The binder, a 66-residue minibinder, uses two helices to cover a largely helical surface of the YhcG N-terminal domain-containing protein. That surface combines aromatic and aliphatic side chains with polar loops. Every structure and outcome here is a computed prediction, with no affinity measurement behind it.

Target sequence: MSLTKKHTEYINWVNELKTLIQRTQIKASISVNRELMSLYWTIGKSISEKVNTANWGSSVVEELSKDLKEEFPNQKGFSRSNLFSMKKWFEFYSQSEIDIEKIQQLVGQIPWGHNVVIISKSKNH

Starting binder: MSAAERRREVRKAIRVLRKALRMPQEALAEALAGYGGSDDDEDRVEFLQRMIRITKSMIRKLQAQL

In silico complex, binder last:
């Protein structure tokens, strides 16, 4: 497997995240706290998949932090440590024991939960 | 759904959310114990505090339904 293909895959992945972040910032004036937590959930999920399935060592999180800080210099939350916390957050709440759809029905709205609700509805019980 | 059945579902949701607080509370304690004042430390502490606050708010909303 060539180094160029792995490097290209990383570049494409980072560009997808940059696009998601930009779209979320455009919507931020509407529901900042809810959208920010949804964004962090999505970033954490994406990092978890790349680190756990693509065997990209811990350095990818540091590289991502640098790239995101460079693209969004006026935005807090993109430190290496915080990106790692987003990864852990996603992994913890993705456990099958958590019935997030039922919690959302009882509470109304979970700030990070519309992506999780979609997953729960696909299980349909 | 009966009132008793709804209260059972609400109590179950509270238990799940309290279990879900375990990770960010443990991580926050670790982050504060190792706090050096860097931007990374601040971001991590702030993120974990926000997770805890939101989860506790959901617990309070559920407790009010009992």
């Amino acid at each position: 497997m060539s180094l160029t293909k792995k490097h290209t895959e990383y570049i494409n992945w980072v560009n997808e995240l940059k696009t998601l972040i930009q779209r979320t910032q455009i919507k931020a004036s509407i529901s900042v706290n809810r959208e920010l937590m949804s964004l962090y959930w999505t970033i954490g999920k994406s990092i978890s998949e790349k680190v756990n399935t693509a065997n990209w060592g811990s350095s990818v999180v540091e590289e991502l932090s640098k790239d995101l800080k460079e693209e969004f210099p006026n935005q807090k939350g993109f430190s290496r440590s915080n990106l790692f916390s987003m990864k852990k957050w996603f992994e913890f709440y993705s456990q099958s024991e958590i019935d997030i759809e039922k919690i959302q029905q009882l509470v109304g709205q979970i700030p990070w939960g519309h992506n999780v609700v979609i997953i729960s509805k696909s299980k349909n019980h | 759904m009966s009132a008793a059945e709804r209260r059972r579902e609400v109590r179950k949701a509270i238990r799940v959310l309290r279990k879900a607080l375990r990770m960010p509370q443990e991580a926050l304690a670790e982050a504060l114990a190792g706090y050096g004042g860097s931007d990374d430390d601040e971001d991590r502490v702030e993120f974990l505090q926000r997770m805890i606050r939101i989860t506790k708010s959901m617990i309070r909303k559920l407790q009010a339904q009992l």

Each trial makes swaps in the parent, the best binder so far, and is compared with it.

## Trial 1: Position 50

With Arg50Gln, predicted binding is stronger, and the variant becomes the parent. On helix 2, arginine lay against target Met37; glutamine only grazes target Leu36 and Tyr40. Some packing is lost elsewhere, but on helix 1, Lys12 now meets target Glu97 and Ile98, and Arg15 forms a salt bridge with that glutamate. The benefit may therefore be indirect.

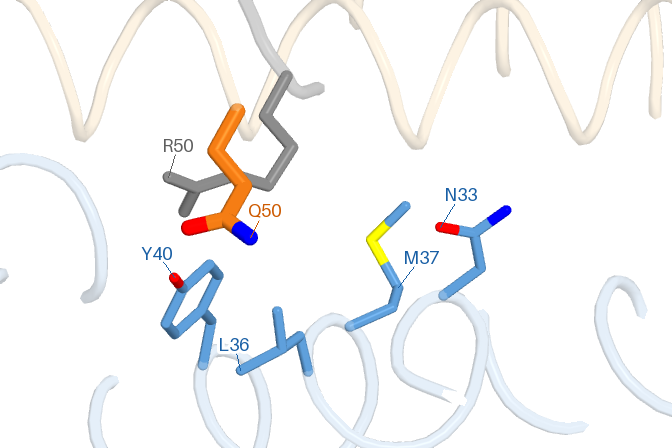
Arg50Gln, with the old side chain gray, the new one orange, and target Leu36, Met37 and Tyr40 blue. Here and below, any dashes link polar atoms that lie close in one sampled model; the text goes by what most predictions agree on, which may be fewer bonds.

## Trial 2: Positions 43 and 65

Asp43Trp/Gln65Val weakens predicted binding, and no reliable pose emerges. The parent's Asp43 hydrogen-bonds to target Asn82 and the Gly77 backbone, while its Gln65 bonds to the target's Leu106 backbone. Hydrophobic replacements probably cannot reproduce these links, though either swap could be responsible.

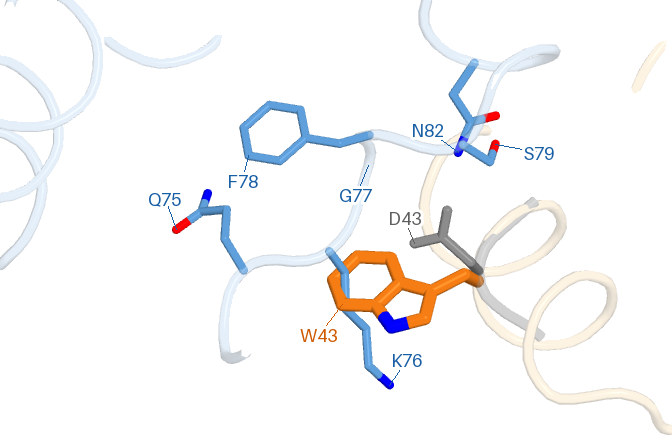
Asp43Trp overlaid on the parent's pose, near target Lys76, Gly77 and Asn82.

## Trial 3: Position 1

Met1Val makes predicted binding much weaker and leaves the binder's placement uncertain. The terminal methionine only brushes target Lys102, so the contacts do not explain this result.

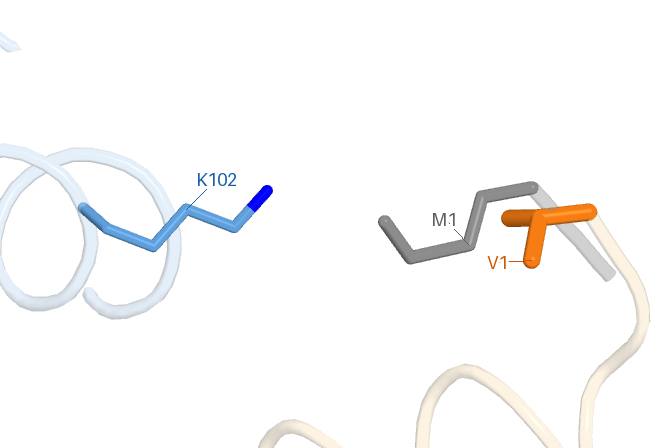
Met1Val overlaid on the parent's pose, beside target Lys102.

## Trial 4: Positions 43 and 61

Under Asp43Thr/Lys61Ile, the modelled interface deteriorates sharply, with no dependable pose. Threonine lacks the carboxylate that Asp43 offers target Gly77 and Asn82. Branched isoleucine may also fit poorly where Lys61 rested on target Val107.

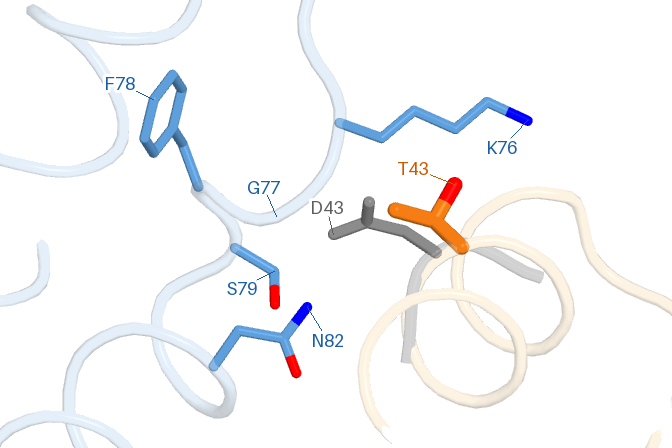
Asp43Thr overlaid on the parent's pose, with target Gly77, Ser79 and Asn82.

## Trial 5: Positions 12, 20 and 58

Predicted binding is weaker for Lys12Leu/Ala20Phe/Met58Gln. Phe20 adds target Trp89 to alanine's partners, Phe92 and Tyr93, and Gln58 trades packing on target Met37 and Val107 for a hydrogen bond to Gln109. However, Leu12 loses lysine's hold on target Glu97 and Ile98, and the binder's Arg15 salt bridge disappears. These losses may outweigh the gains.

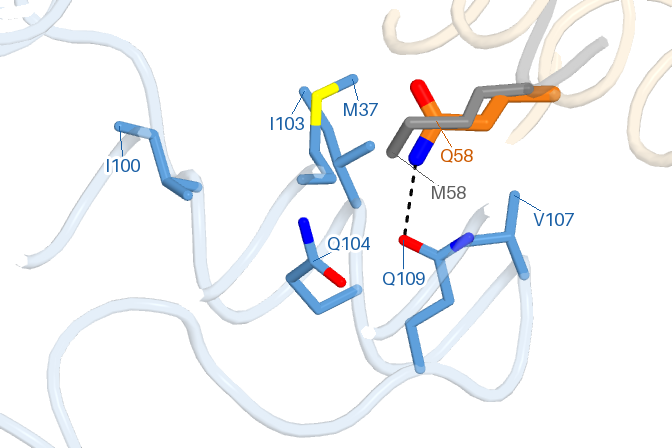
Met58Gln among target Met37, Val107 and Gln109.

## Trial 6: Positions 17 and 43

The modelled interface deteriorates with Leu17Phe/Asp43Glu. Phe17 keeps target Tyr93 and Ile103 and reaches Ile98, but the binder's Lys12 loses its packing. Glu43 retains the bond to the target's Gly77 backbone while dropping that to Asn82, suggesting that length matters here as well as charge.

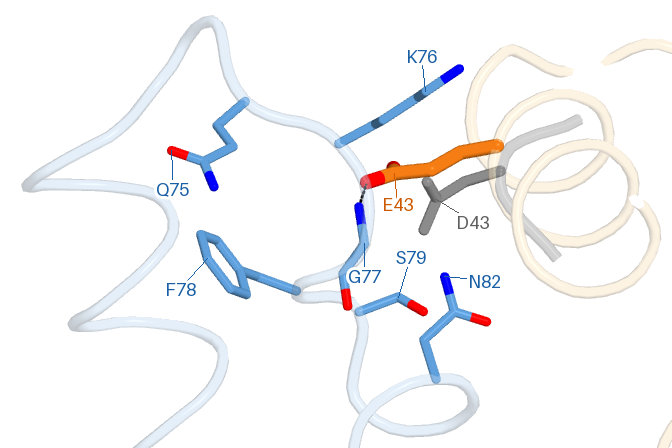
Asp43Glu beside target Lys76, Gly77 and Asn82.

## Trial 7: Positions 44 and 65

Arg44Ile/Gln65Glu gives far weaker predicted binding, and the binder cannot be placed with confidence. Arg44 hydrogen-bonds to target Asn82, Ser85 and the Ser81 backbone, which isoleucine's side chain cannot do. Glutamate, in turn, lacks the amide donor that Gln65 probably presents to the target's Leu106 backbone.

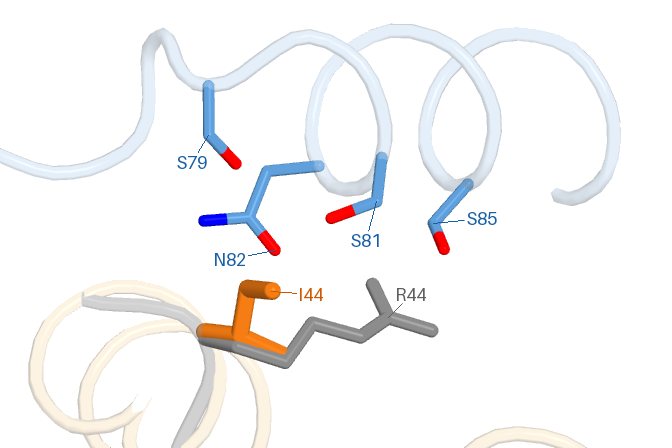
Arg44Ile overlaid on the parent's pose, facing target Ser81, Asn82 and Ser85.

## Trial 8: Position 47

Phe47Thr alone greatly weakens predicted binding, leaving no convincing pose. The ring sits among target Tyr40, Asn82, Ser85 and Met86. Small, polar threonine presumably cannot fill that space, which points to Phe47 as an anchor.

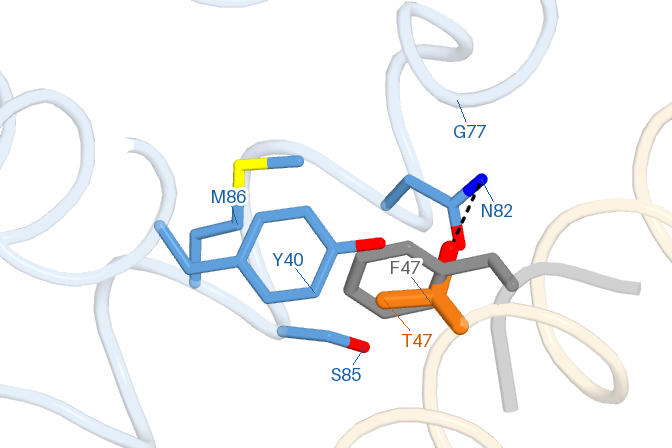
Phe47Thr with target Tyr40, Asn82, Ser85 and Met86.

## Trial 9: Positions 20 and 61

The modelled interface improves with Ala20Phe/Lys61Gln, and both swaps are kept. Phe20 rests on target Tyr93, though alanine's contact with Phe92 goes. Gln61 preserves lysine's packing on target Val107 and adds Ile30, perhaps because a neutral side chain better suits these nonpolar neighbors. Binder Asp43 also gains a bond to the target's Ser79 backbone. Neither swap can be credited alone.

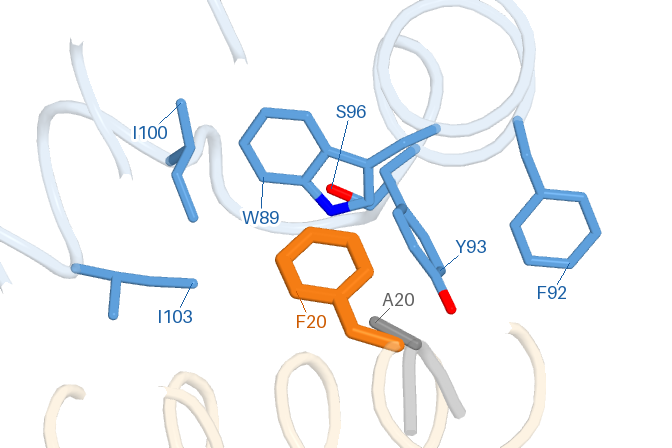
Ala20Phe near target Trp89, Phe92 and Tyr93.

## Trial 10: Positions 16 and 61

With Val16Tyr/Gln61Met, predicted binding is much weaker. Tyr16 keeps target Ile98 and Ile103 but loses Ser96 and Glu97, while Met61 keeps target Ile30 but loses Val107. The binder shifts and its Arg15 salt bridge breaks, possibly because tyrosine is too bulky for valine's niche.

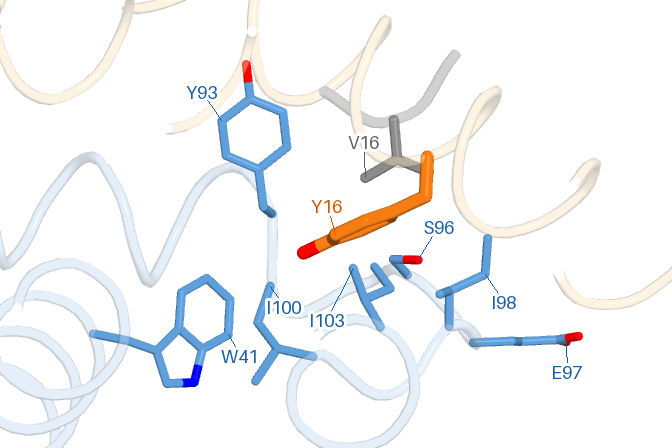
Val16Tyr among target Ser96, Glu97, Ile98 and Ile103.

## Trial 11: Positions 12, 47 and 54

Lys12Tyr/Phe47Glu/Ile54Glu brings a steep deterioration of the modelled interface, and no trustworthy pose. Charges replace both the Phe47 ring and Ile54, which packed on target Asn33, Leu36 and Met37. Burying carboxylates there is probably costly, and any effect of Tyr12, near target Glu97 and Ile98, cannot be separated.

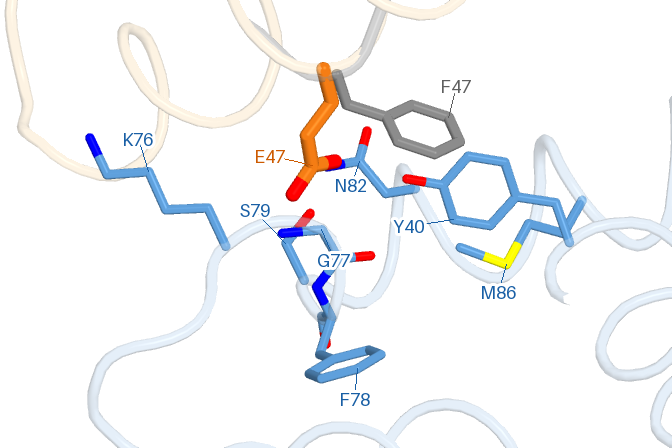
Phe47Glu overlaid on the parent's pose, near target Tyr40, Asn82 and Met86.

## Trial 12: Positions 6 and 53

Arg6His/Arg53Asn strengthens predicted binding and becomes the parent. Arg6 hydrogen-bonded to target Gln109 and the Leu106 backbone, whereas histidine merely skims them. Neither residue at binder position 53 holds a steady contact, and Asp43 loses its bond to target Ser79. The contacts leave the improvement unexplained.

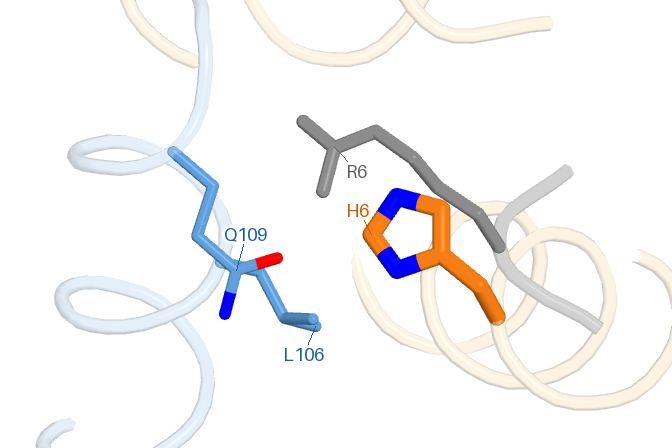
Arg6His beside target Leu106 and Gln109.

## Trial 13: Positions 10 and 58

Predicted binding is far weaker after Val10Ile/Met58Gln. Little changes locally: binder position 10 still grazes target Leu106, and position 58 still lies on target Val107. Along helix 1, however, Lys12, Arg15 and Val16 lose contacts with target Ile98, Glu97 and Phe92 respectively, hinting that this helix sits less well.

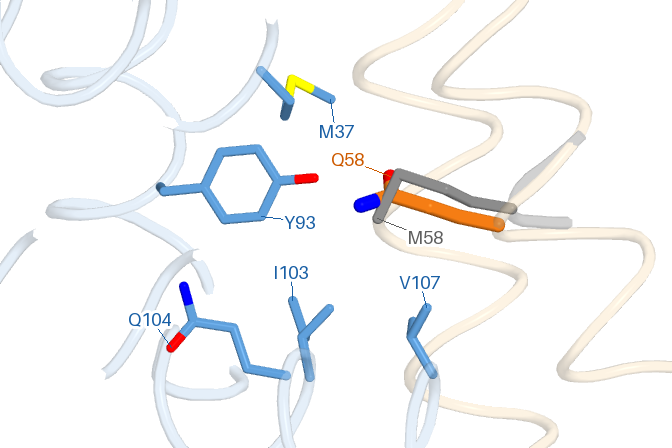
Met58Gln with target Met37, Gln104 and Val107.

## Trial 14: Positions 15 and 65

For Arg15Tyr/Gln65Asn, the modelled interface deteriorates. Tyrosine gives up the salt bridge to target Glu97 and finds no lasting partner, while binder Lys12 and Val16 also leave that glutamate. Asn65 touches target Ile110 instead of bonding to the Leu106 backbone, perhaps because it is too short.

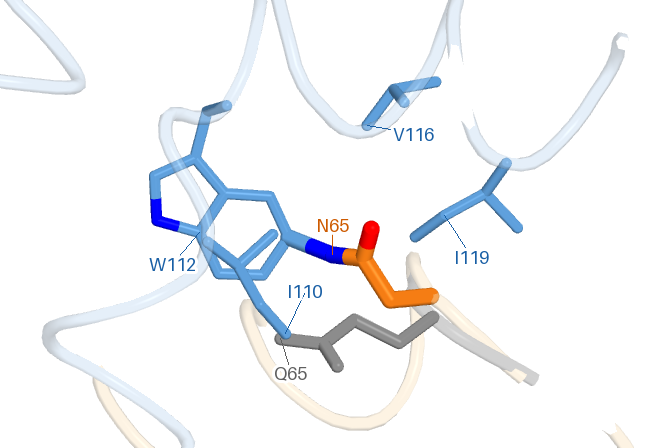
Gln65Asn near target Ile110 and Trp112, with the parent overlaid on the new pose.

## Trial 15: Positions 9 and 12

Glu9Trp/Lys12Arg leaves predicted binding much weaker. Trp9 extends glutamate's packing on target Leu106 to Gln109 and Ile110, but Arg12 abandons target Glu97 and Ile98, scarcely reaching Leu106. The binder moves, making new contacts while losing the Arg15 salt bridge. The large indole may gain its packing by displacing helix 1.

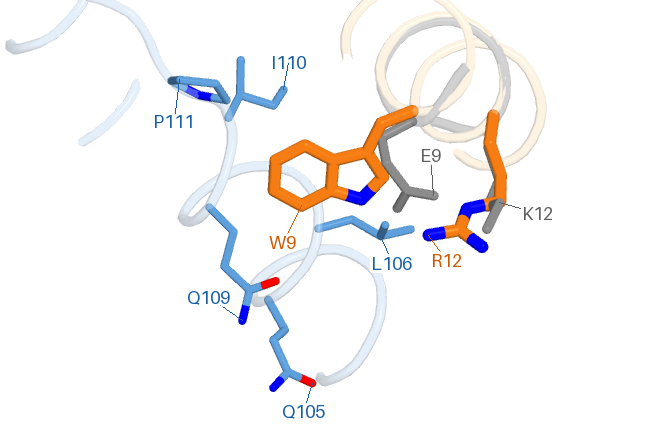
Glu9Trp/Lys12Arg near target Leu106, Gln109 and Ile110, with the parent overlaid on the new pose.

## Trial 16: Positions 12, 24 and 58

Predicted binding is stronger with Lys12Leu/Pro24Val/Met58Gln, and all three swaps are kept. Leu12 maintains packing on target Glu97 and Ile98, and Val24 settles against target Trp89, which proline hardly reached. Gln58 stays on target Val107 and adds a hydrogen bond to Gln104, while binder Glu9 gains a salt bridge to target Lys102. Leu12 and Gln58 also appeared in poorer variants, so their value seems to depend on context.

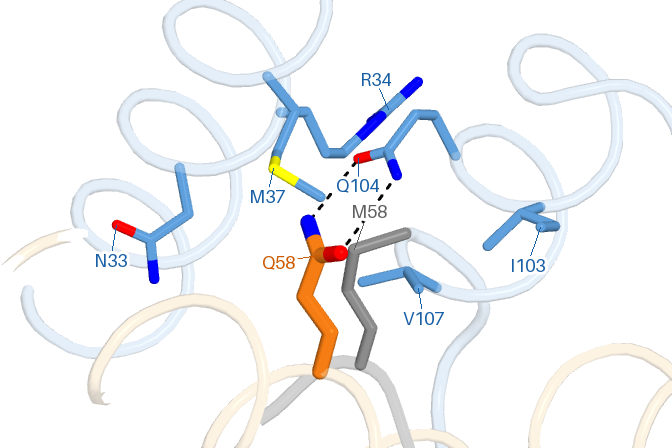
Met58Gln beside target Gln104 and Val107.

## What the target wants

The best design comes from trial 16, with a confidently modelled interface and much stronger predicted binding than the start. It carries Arg6His/Lys12Leu/Ala20Phe/Pro24Val/Arg50Gln/Arg53Asn/Met58Gln/Lys61Gln.

Final binder: MSAAEHRREVRLAIRVLRKFLRMVQEALAEALAGYGGSDDDEDRVEFLQQMINITKSQIRQLQAQL

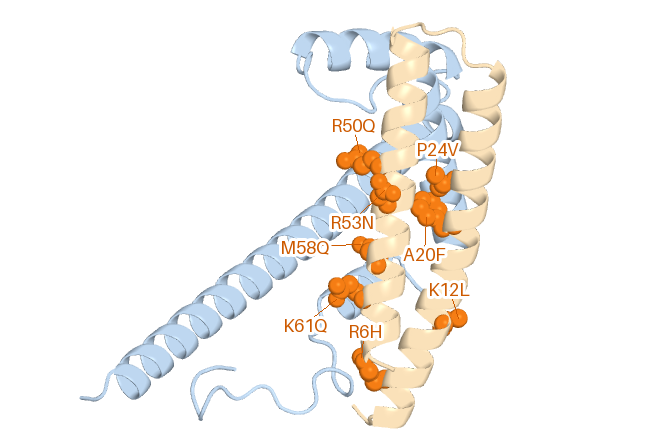
The final complex, with the target pale blue, the binder pale orange and the changed side chains as orange spheres.

On binder helix 2, the predictions favor aromatic Phe47 against target Tyr40, Met86 and Trp89, with hydrophobic Met51 and Ile54 on target Met37. Beside this core, they favor a short carboxylate at binder position 43 and arginine at 44, bonding to the target stretch from Gly77 to Ser85. Glutamines at binder positions 58, 61 and 65 supply packing and hydrogen bonds, with Gln65 reaching the target's Leu106 backbone.

On helix 1, they favor aliphatic Leu12, Val16 and Leu17 over target Ile98 and Ile103, and Phe20, Met23 and Val24 over the target's aromatic patch of Trp89, Phe92 and Tyr93.

The predictions argue against shrinking the binder's Phe47, placing charges in its hydrophobic core, replacing Asp43, Arg44 or Gln65, and putting bulky rings at positions 9 or 16. Of these cautions, only the first rests on an isolated swap.